# Shaping a nanobody against a YorD domain protein

The target is a bacteriophage SP-beta YorD domain-containing protein from Bacillus cereus: MRIYILVRDDIVVAYSEDIYLDGSIEMYIEEIPNDLIDGYYKLINGEIVIDEILKEEILNSQKPPVLDEPKPNEVDVLKQQNAFLTKQVAELNLSNKVLAQQQASLLKILAEKGIL

The starting binder is a nanobody, numbered sequentially along its chain: QVQLQESGGGLVQAGGSLRLSCAVSGITISDYEMYWYRQAPGKQRELVAIIDIDGITKYADSAKGRFTISRDNTKNTVYLQMDNLKPEDTAVYYCNALRGYIQYWGQGTQVTVSS

Co-folded model of the target and the binder:
């Protein structure tokens, strides 16, 4: 059967048989696993595989009816984590810019030498 | 603690309407893509409707023209308005919040449409 699979960081996060999901991959599968979108399936080299470590982590976090939660002030902790992650993204973007500049400089040198 | 609580399900006659609500706590839904899925007995879970962070909506063919997904970020709640209901709409309806690969599920609400 044909399905559209949405993948984020290799993890299968959504699927539909008839809704085209922006950025999704069309593929054919004989049987859709009941737990396909539970967060521990990955698409690796065109194949849907289970990440057993991630599966154990997610199933352990889905505790029985006492889904306890989180520490006091969870919102404040998440805001701090979001701020930290935002800073990391900015640093990664800067690093990508530096790498792109280095690649451009290398390509210029290679072009000057007649290699490209 | 993140909780997605669906409500508004129940028994309705064919041709009737229901409005499902998904009240969310522990996260701010404005940062999340919001999904409604359903699962009928003996069937696979199927995607019914999507609303992304920009308010863009998409629907399964079986829901187009009858169902409307909406979000109210000030109430941290997502809705599924279901009109002209049919017996084949009978299922447990699940709310899902997605950001990147992080997702949260509700426990579902039963919708039963009698003929």

The site combines the target's strands with neighbouring loops. The binder's framework covers target I19, I32 and I37, its E33 pairs with target R8, and its CDR3 loop reaches target D9, I11 and V13. All structures and binding outcomes here come from computation, with no experimental measurement behind them.

Each trial mutates the working design, the best so far. Mutated positions always belong to the binder.

## Trial 1: positions 98 and 99

Changing L to I at position 98 and R to Q at position 99, both in CDR3, gives a predicted loss. L98 rests against target V13, while R99 has no stable partner. Isoleucine branches nearer the backbone and may fit differently, but the variant cannot be placed reliably, so the cause is open.

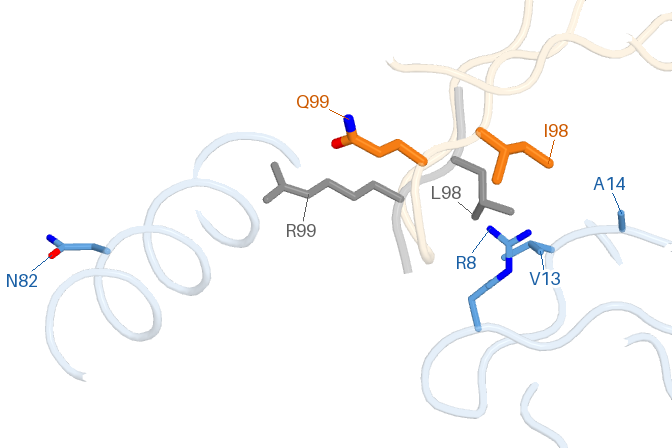
Mutations at 98 and 99 with target R8, V13, A14 and N82; old side chains are gray, new ones orange and target residues blue. Throughout, dashed lines are the polar contacts of just the one model drawn; the text counts only contacts that most of the models share.

## Trial 2: positions 59 and 100

With Y to L at position 59 and G to Y at position 100, predicted affinity increases. Position 59 in CDR2 only grazes target I19 either way. G100 skims target R8 and V13, whereas Y100 lies against R8, D9 and L94, hydrogen-bonding to D9 and, through its backbone, to R8. Binder Y32 and R99 also gain hydrogen bonds to target E91 and S95. The added ring is the likelier cause, and both mutations enter the working design.

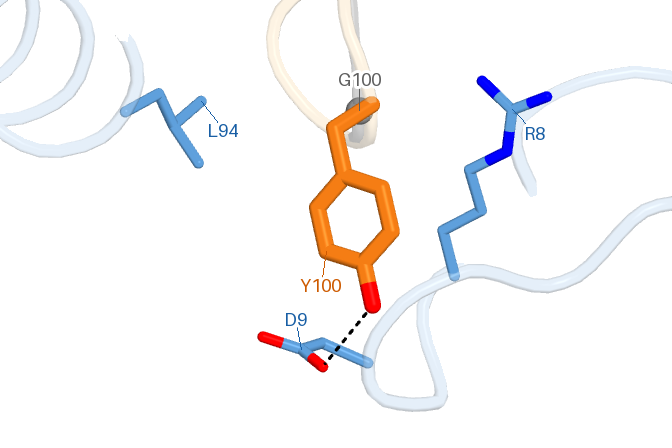
G to Y at 100 with target R8, D9 and L94, the old binder overlaid on the new pose.

## Trial 3: positions 59 and 101

The pairing of L to G at position 59 and Y to F at position 101 ranks worse. F101 keeps target D9 and I11 but loses R8, and binder Q103 and Y104 lose hydrogen bonds to target K87 and E91. Losing R8 may matter, or glycine may loosen CDR2.

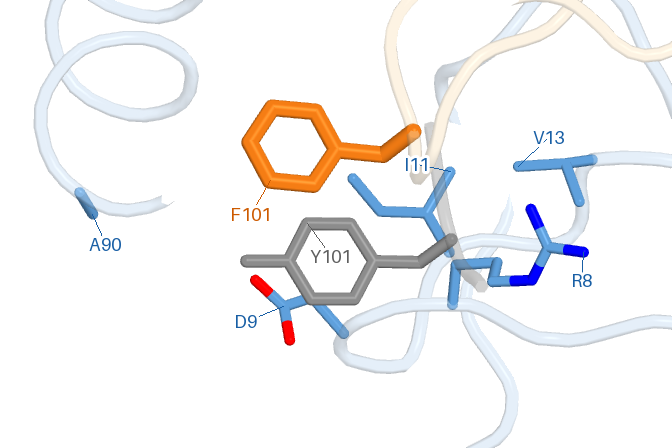
Y to F at 101 with target R8, D9, I11, V13 and A90.

## Trial 4: positions 33 and 100

A large predicted loss follows E to D at position 33 and Y to F at position 100. No dependable pose emerges. Both changed residues previously engaged target R8: the shorter aspartate may fall short of it, and phenylalanine lacks a hydroxyl to offer nearby D9.

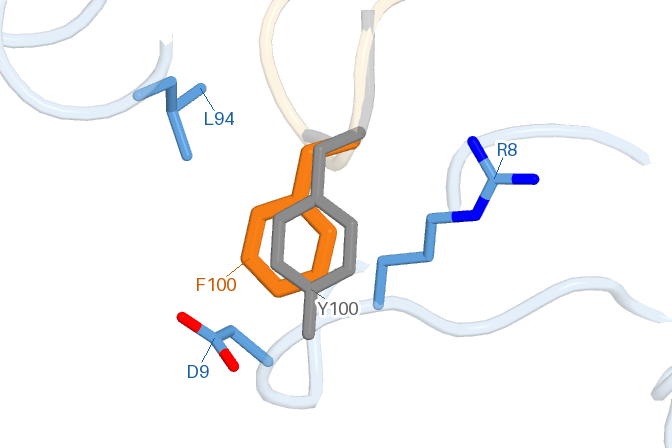
Y to F at 100, overlaid on the earlier pose, with target R8, D9 and L94.

## Trial 5: positions 58 and 99

Combining K to L at position 58 with R to W at position 99 is inferior by the score. Leucine still meets target I19 but cannot reproduce lysine's salt bridge to D22 or hydrogen bond to the Y20 backbone. W99 trades target L94 and S95 for F84, and binder Y100 loses its bond to D9. The new greasy contact apparently fails to replace the polar ones.

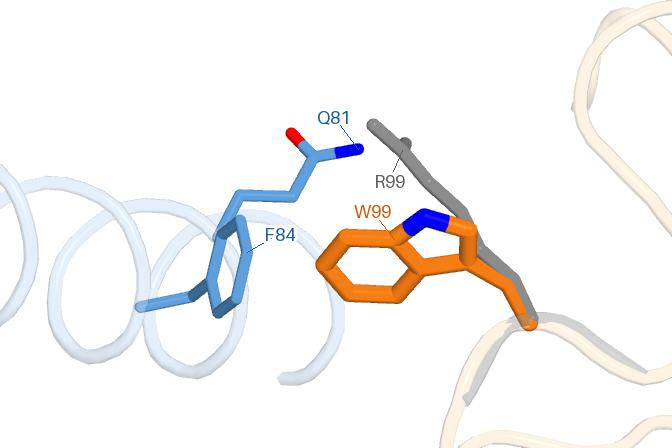
R to W at 99 with target Q81 and F84, the old binder overlaid on the new pose.

## Trial 6: positions 27 and 32

In CDR1, I to L at position 27 and Y to R at position 32 are predicted to be damaging. Y32's hydrogen bond to target E91 disappears, and arginine forms no salt bridge in its place. L27 finds no partner either. The binder shifts, separating its Y35 from target A14 and its R45 from D38.

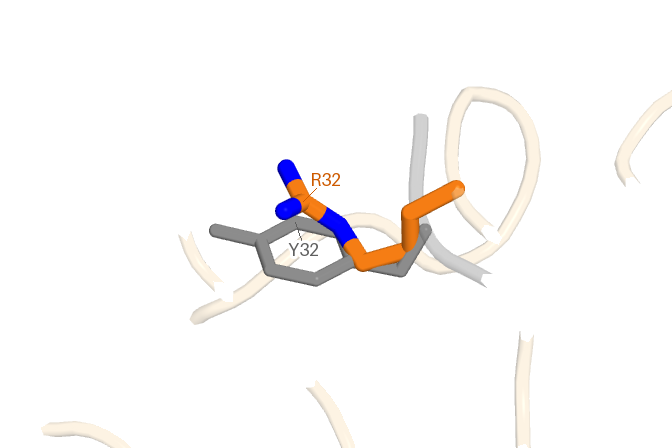
Y to R at 32, the old binder overlaid on the new pose, with no target residue near enough to draw.

## Trial 7: positions 35 and 100

Predicted affinity decreases sharply with Y to D at position 35 and Y to W at position 100. The variant has no trustworthy pose. Y35 in CDR1 covers target A14, a nonpolar spot where burying a charge could be costly, but the bulkier W100 might also contribute.

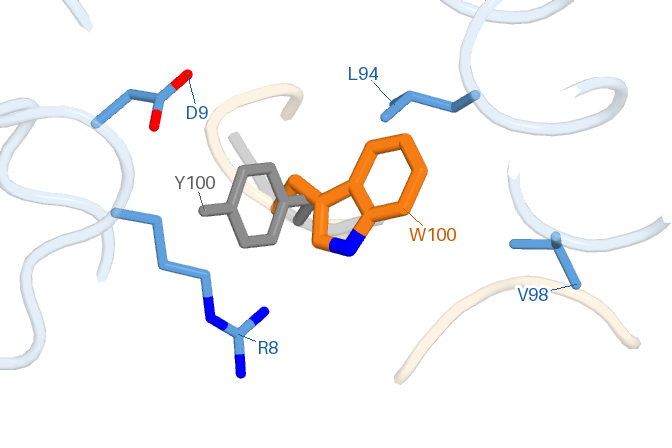
Y to W at 100, overlaid on the earlier pose, with target R8, D9, L94 and V98.

## Trial 8: positions 33 and 50

Together, E to D at position 33 and I to L at position 50 rank worse. Position 50 brushes target I19 and L21 before and after, but D33 loses the salt bridge to R8 and the binder moves. This supports the idea that the acid needs glutamate's reach.

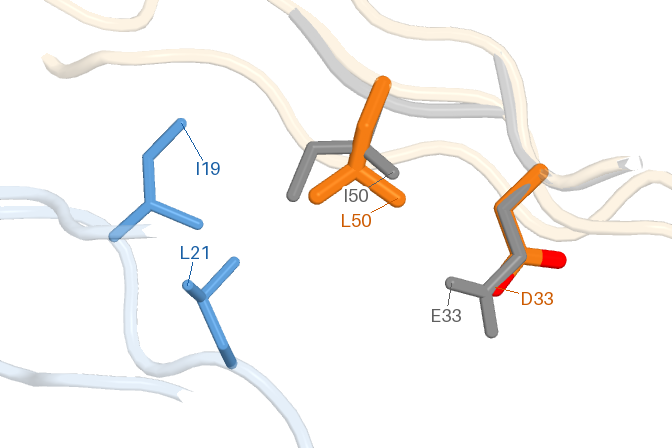
Mutations at 33 and 50 with target I19 and L21, the old binder overlaid on the new pose.

## Trial 9: positions 35 and 101

Introducing Y to E at position 35 and Y to K at position 101 brings a large predicted loss. The binder's placement becomes uncertain. An acid again replaces the ring over target A14, while lysine puts a positive charge where tyrosine met R8, D9 and I11. Either could be responsible.

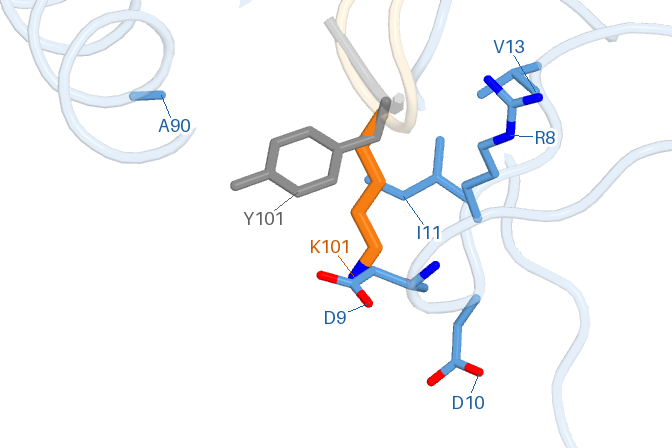
Y to K at 101, overlaid on the earlier pose, with target R8, D9, D10, I11, V13 and A90.

## Trial 10: positions 100 and 102

The variant with Y to L at position 100 and I to L at position 102 is inferior by the score. L100 makes only glancing contacts, without tyrosine's hydrogen bonds to target R8 and D9. L102 gives up target K87, A90, E91 and L94. Both positions lose their hold, so neither can be singled out.

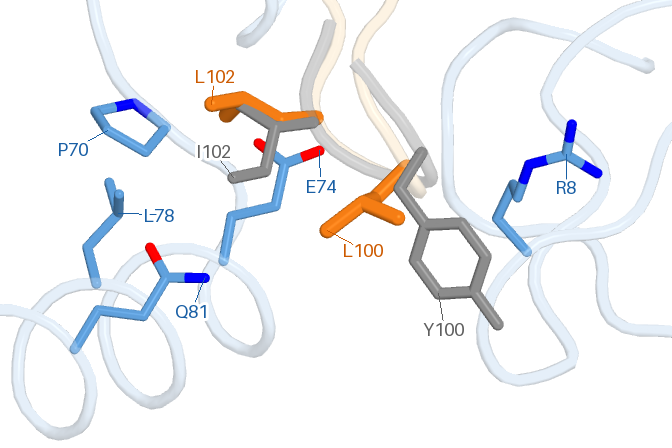
Mutations at 100 and 102 with target R8, P70, E74, L78 and Q81, the old binder overlaid on the new pose.

## Trial 11: positions 99 and 104

Changing R to K at position 99 and Y to R at position 104 ranks far worse. R99 hydrogen-bonds to target S95, and Y104 lies against K87 while bonding to E91. Arginine at 104 might be repelled by K87, but without a credible pose that remains a guess.

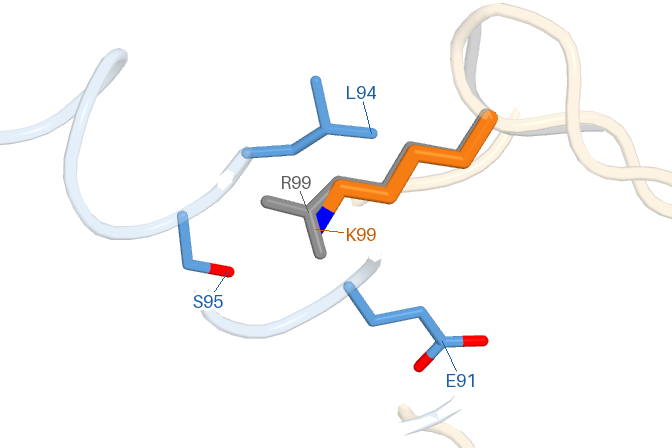
R to K at 99, overlaid on the earlier pose, with target E91, L94 and S95.

## Trial 12: positions 101 and 103

A predicted gain comes with Y to I at position 101 and Q to S at position 103. I101 keeps target R8 and I11 but releases D9, so a ring seems unnecessary here. S103 drops glutamine's hydrogen bonds to target I37 and K87, while binder Q39 gains one to N34. The contacts, mostly losses, do not readily explain the result. Both mutations are carried forward.

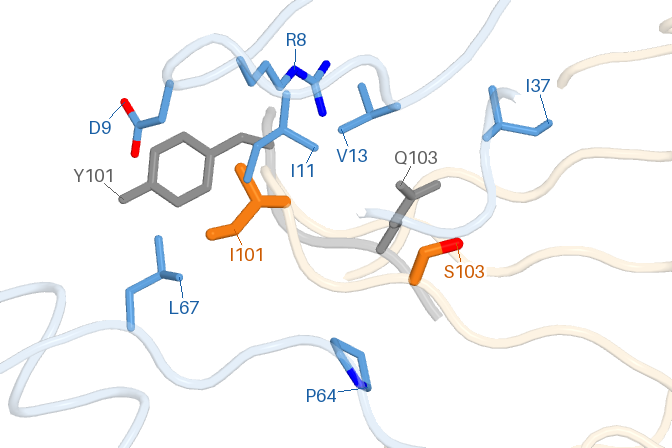
Mutations at 101 and 103 with target R8, D9, I11, V13, I37, P64 and L67.

## Trial 13: positions 98 and 104

With L to Q at position 98 and Y to W at position 104, predicted affinity decreases greatly. The binder shifts, although Q98 still meets target V13, perhaps a poor partner for a polar amide. Position 104 now has no lasting target contact with either ring, so any effect there may be indirect.

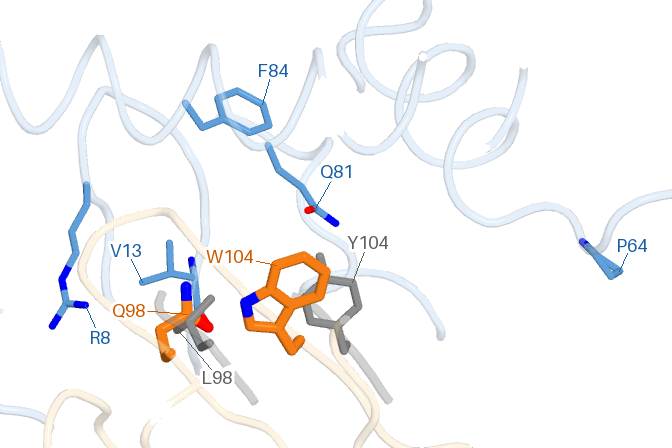
Mutations at 98 and 104 with target R8, V13, P64, Q81 and F84.

## Trial 14: positions 26 and 104

The pair G to A at position 26 and Y to D at position 104 is predicted to be severely damaging. Neither original residue holds the target, and the variant finds no reliable pose. Contacts offer no explanation; Y104 may help support CDR3.

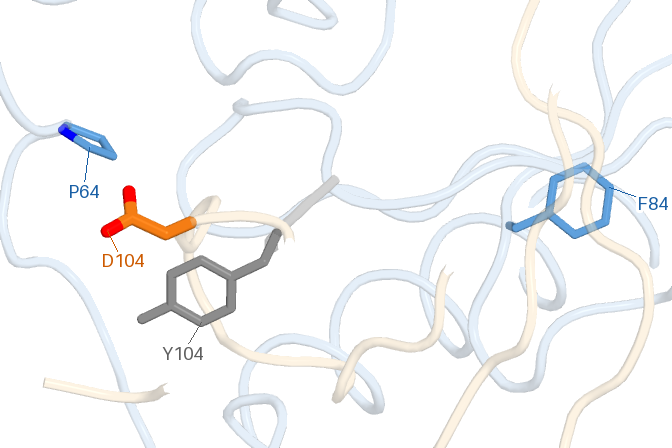
Y to D at 104 with target P64 and F84.

## Trial 15: positions 26 and 96

Making G to N at position 26 and N to Y at position 96 is far superior by the score. Position 26 stays out of contact. At the base of CDR3, Y96 spans a gap that asparagine did not, lying against target I37 and hydrogen-bonding to the V13 backbone. Binder Y37 also gains a bond to the target's Y15 backbone, and Q44 reaches E31. Y96 is the probable driver, though it is never tested alone. Both mutations join the working design.

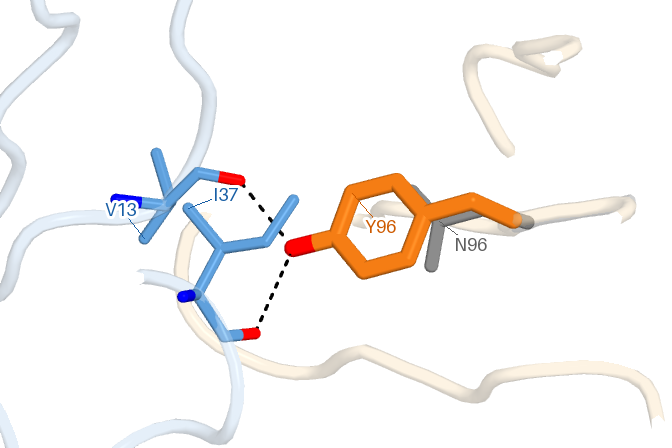
N to Y at 96 with target V13 and I37.

## Trial 16: positions 35 and 100

Combining Y to S at position 35 with Y to W at position 100 ranks worse. W100 preserves the hydrogen bonds to target R8 and D9 and adds L94, whereas the small S35 loses A14. That points toward position 35, which may also account for much of trial 7.

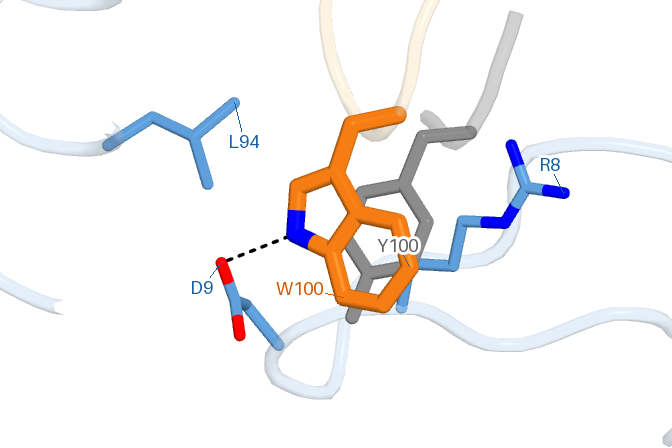
Y to W at 100 with target R8, D9 and L94.

## What the predictions favor

The best design comes from trial 15, ranks far better than the start, and has a confidently predicted interface: QVQLQESGGGLVQAGGSLRLSCAVSNITISDYEMYWYRQAPGKQRELVAIIDIDGITKLADSAKGRFTISRDNTKNTVYLQMDNLKPEDTAVYYCYALRYIISYWGQGTQVTVSS

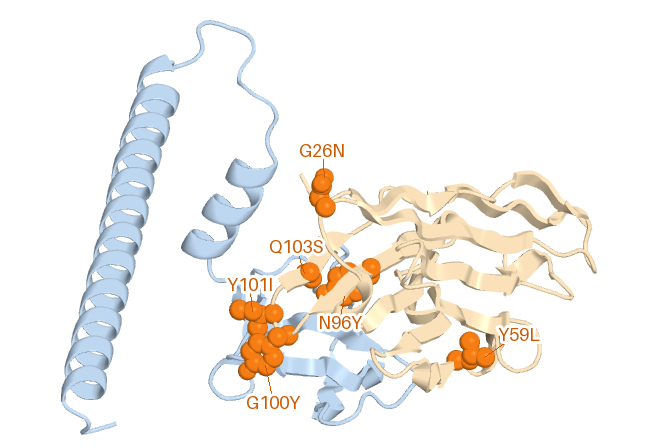
The final complex, with the target pale blue, the binder pale orange and side chains that differ from the start as orange spheres.

The predictions favor side chains that cover the target's surface while hydrogen-bonding to it. Binder Y96 and Y37 both touch target I37 and bond to the strand backbone, at V13 and Y15 respectively. Position 100 suits a ring that can donate a hydrogen bond to target D9, with tyrosine the best supported.

Target A14, V13 and I11 appear to want nonpolar cover, supplied by binder Y35, L98 and I101. Long charged side chains provide the salt bridges: binder E33 to target R8, and K58 to D22. The framework completes the interface, with L47 and A60 on target I19, Q44 on I32, Q39 bonding to N34, and W105 on I37 and D38.

The predictions argue against shortening E33, removing K58's charge, putting acidic or small residues at 35, or replacing L98 or Y104. Since every trial pairs two mutations, these preferences remain inferences.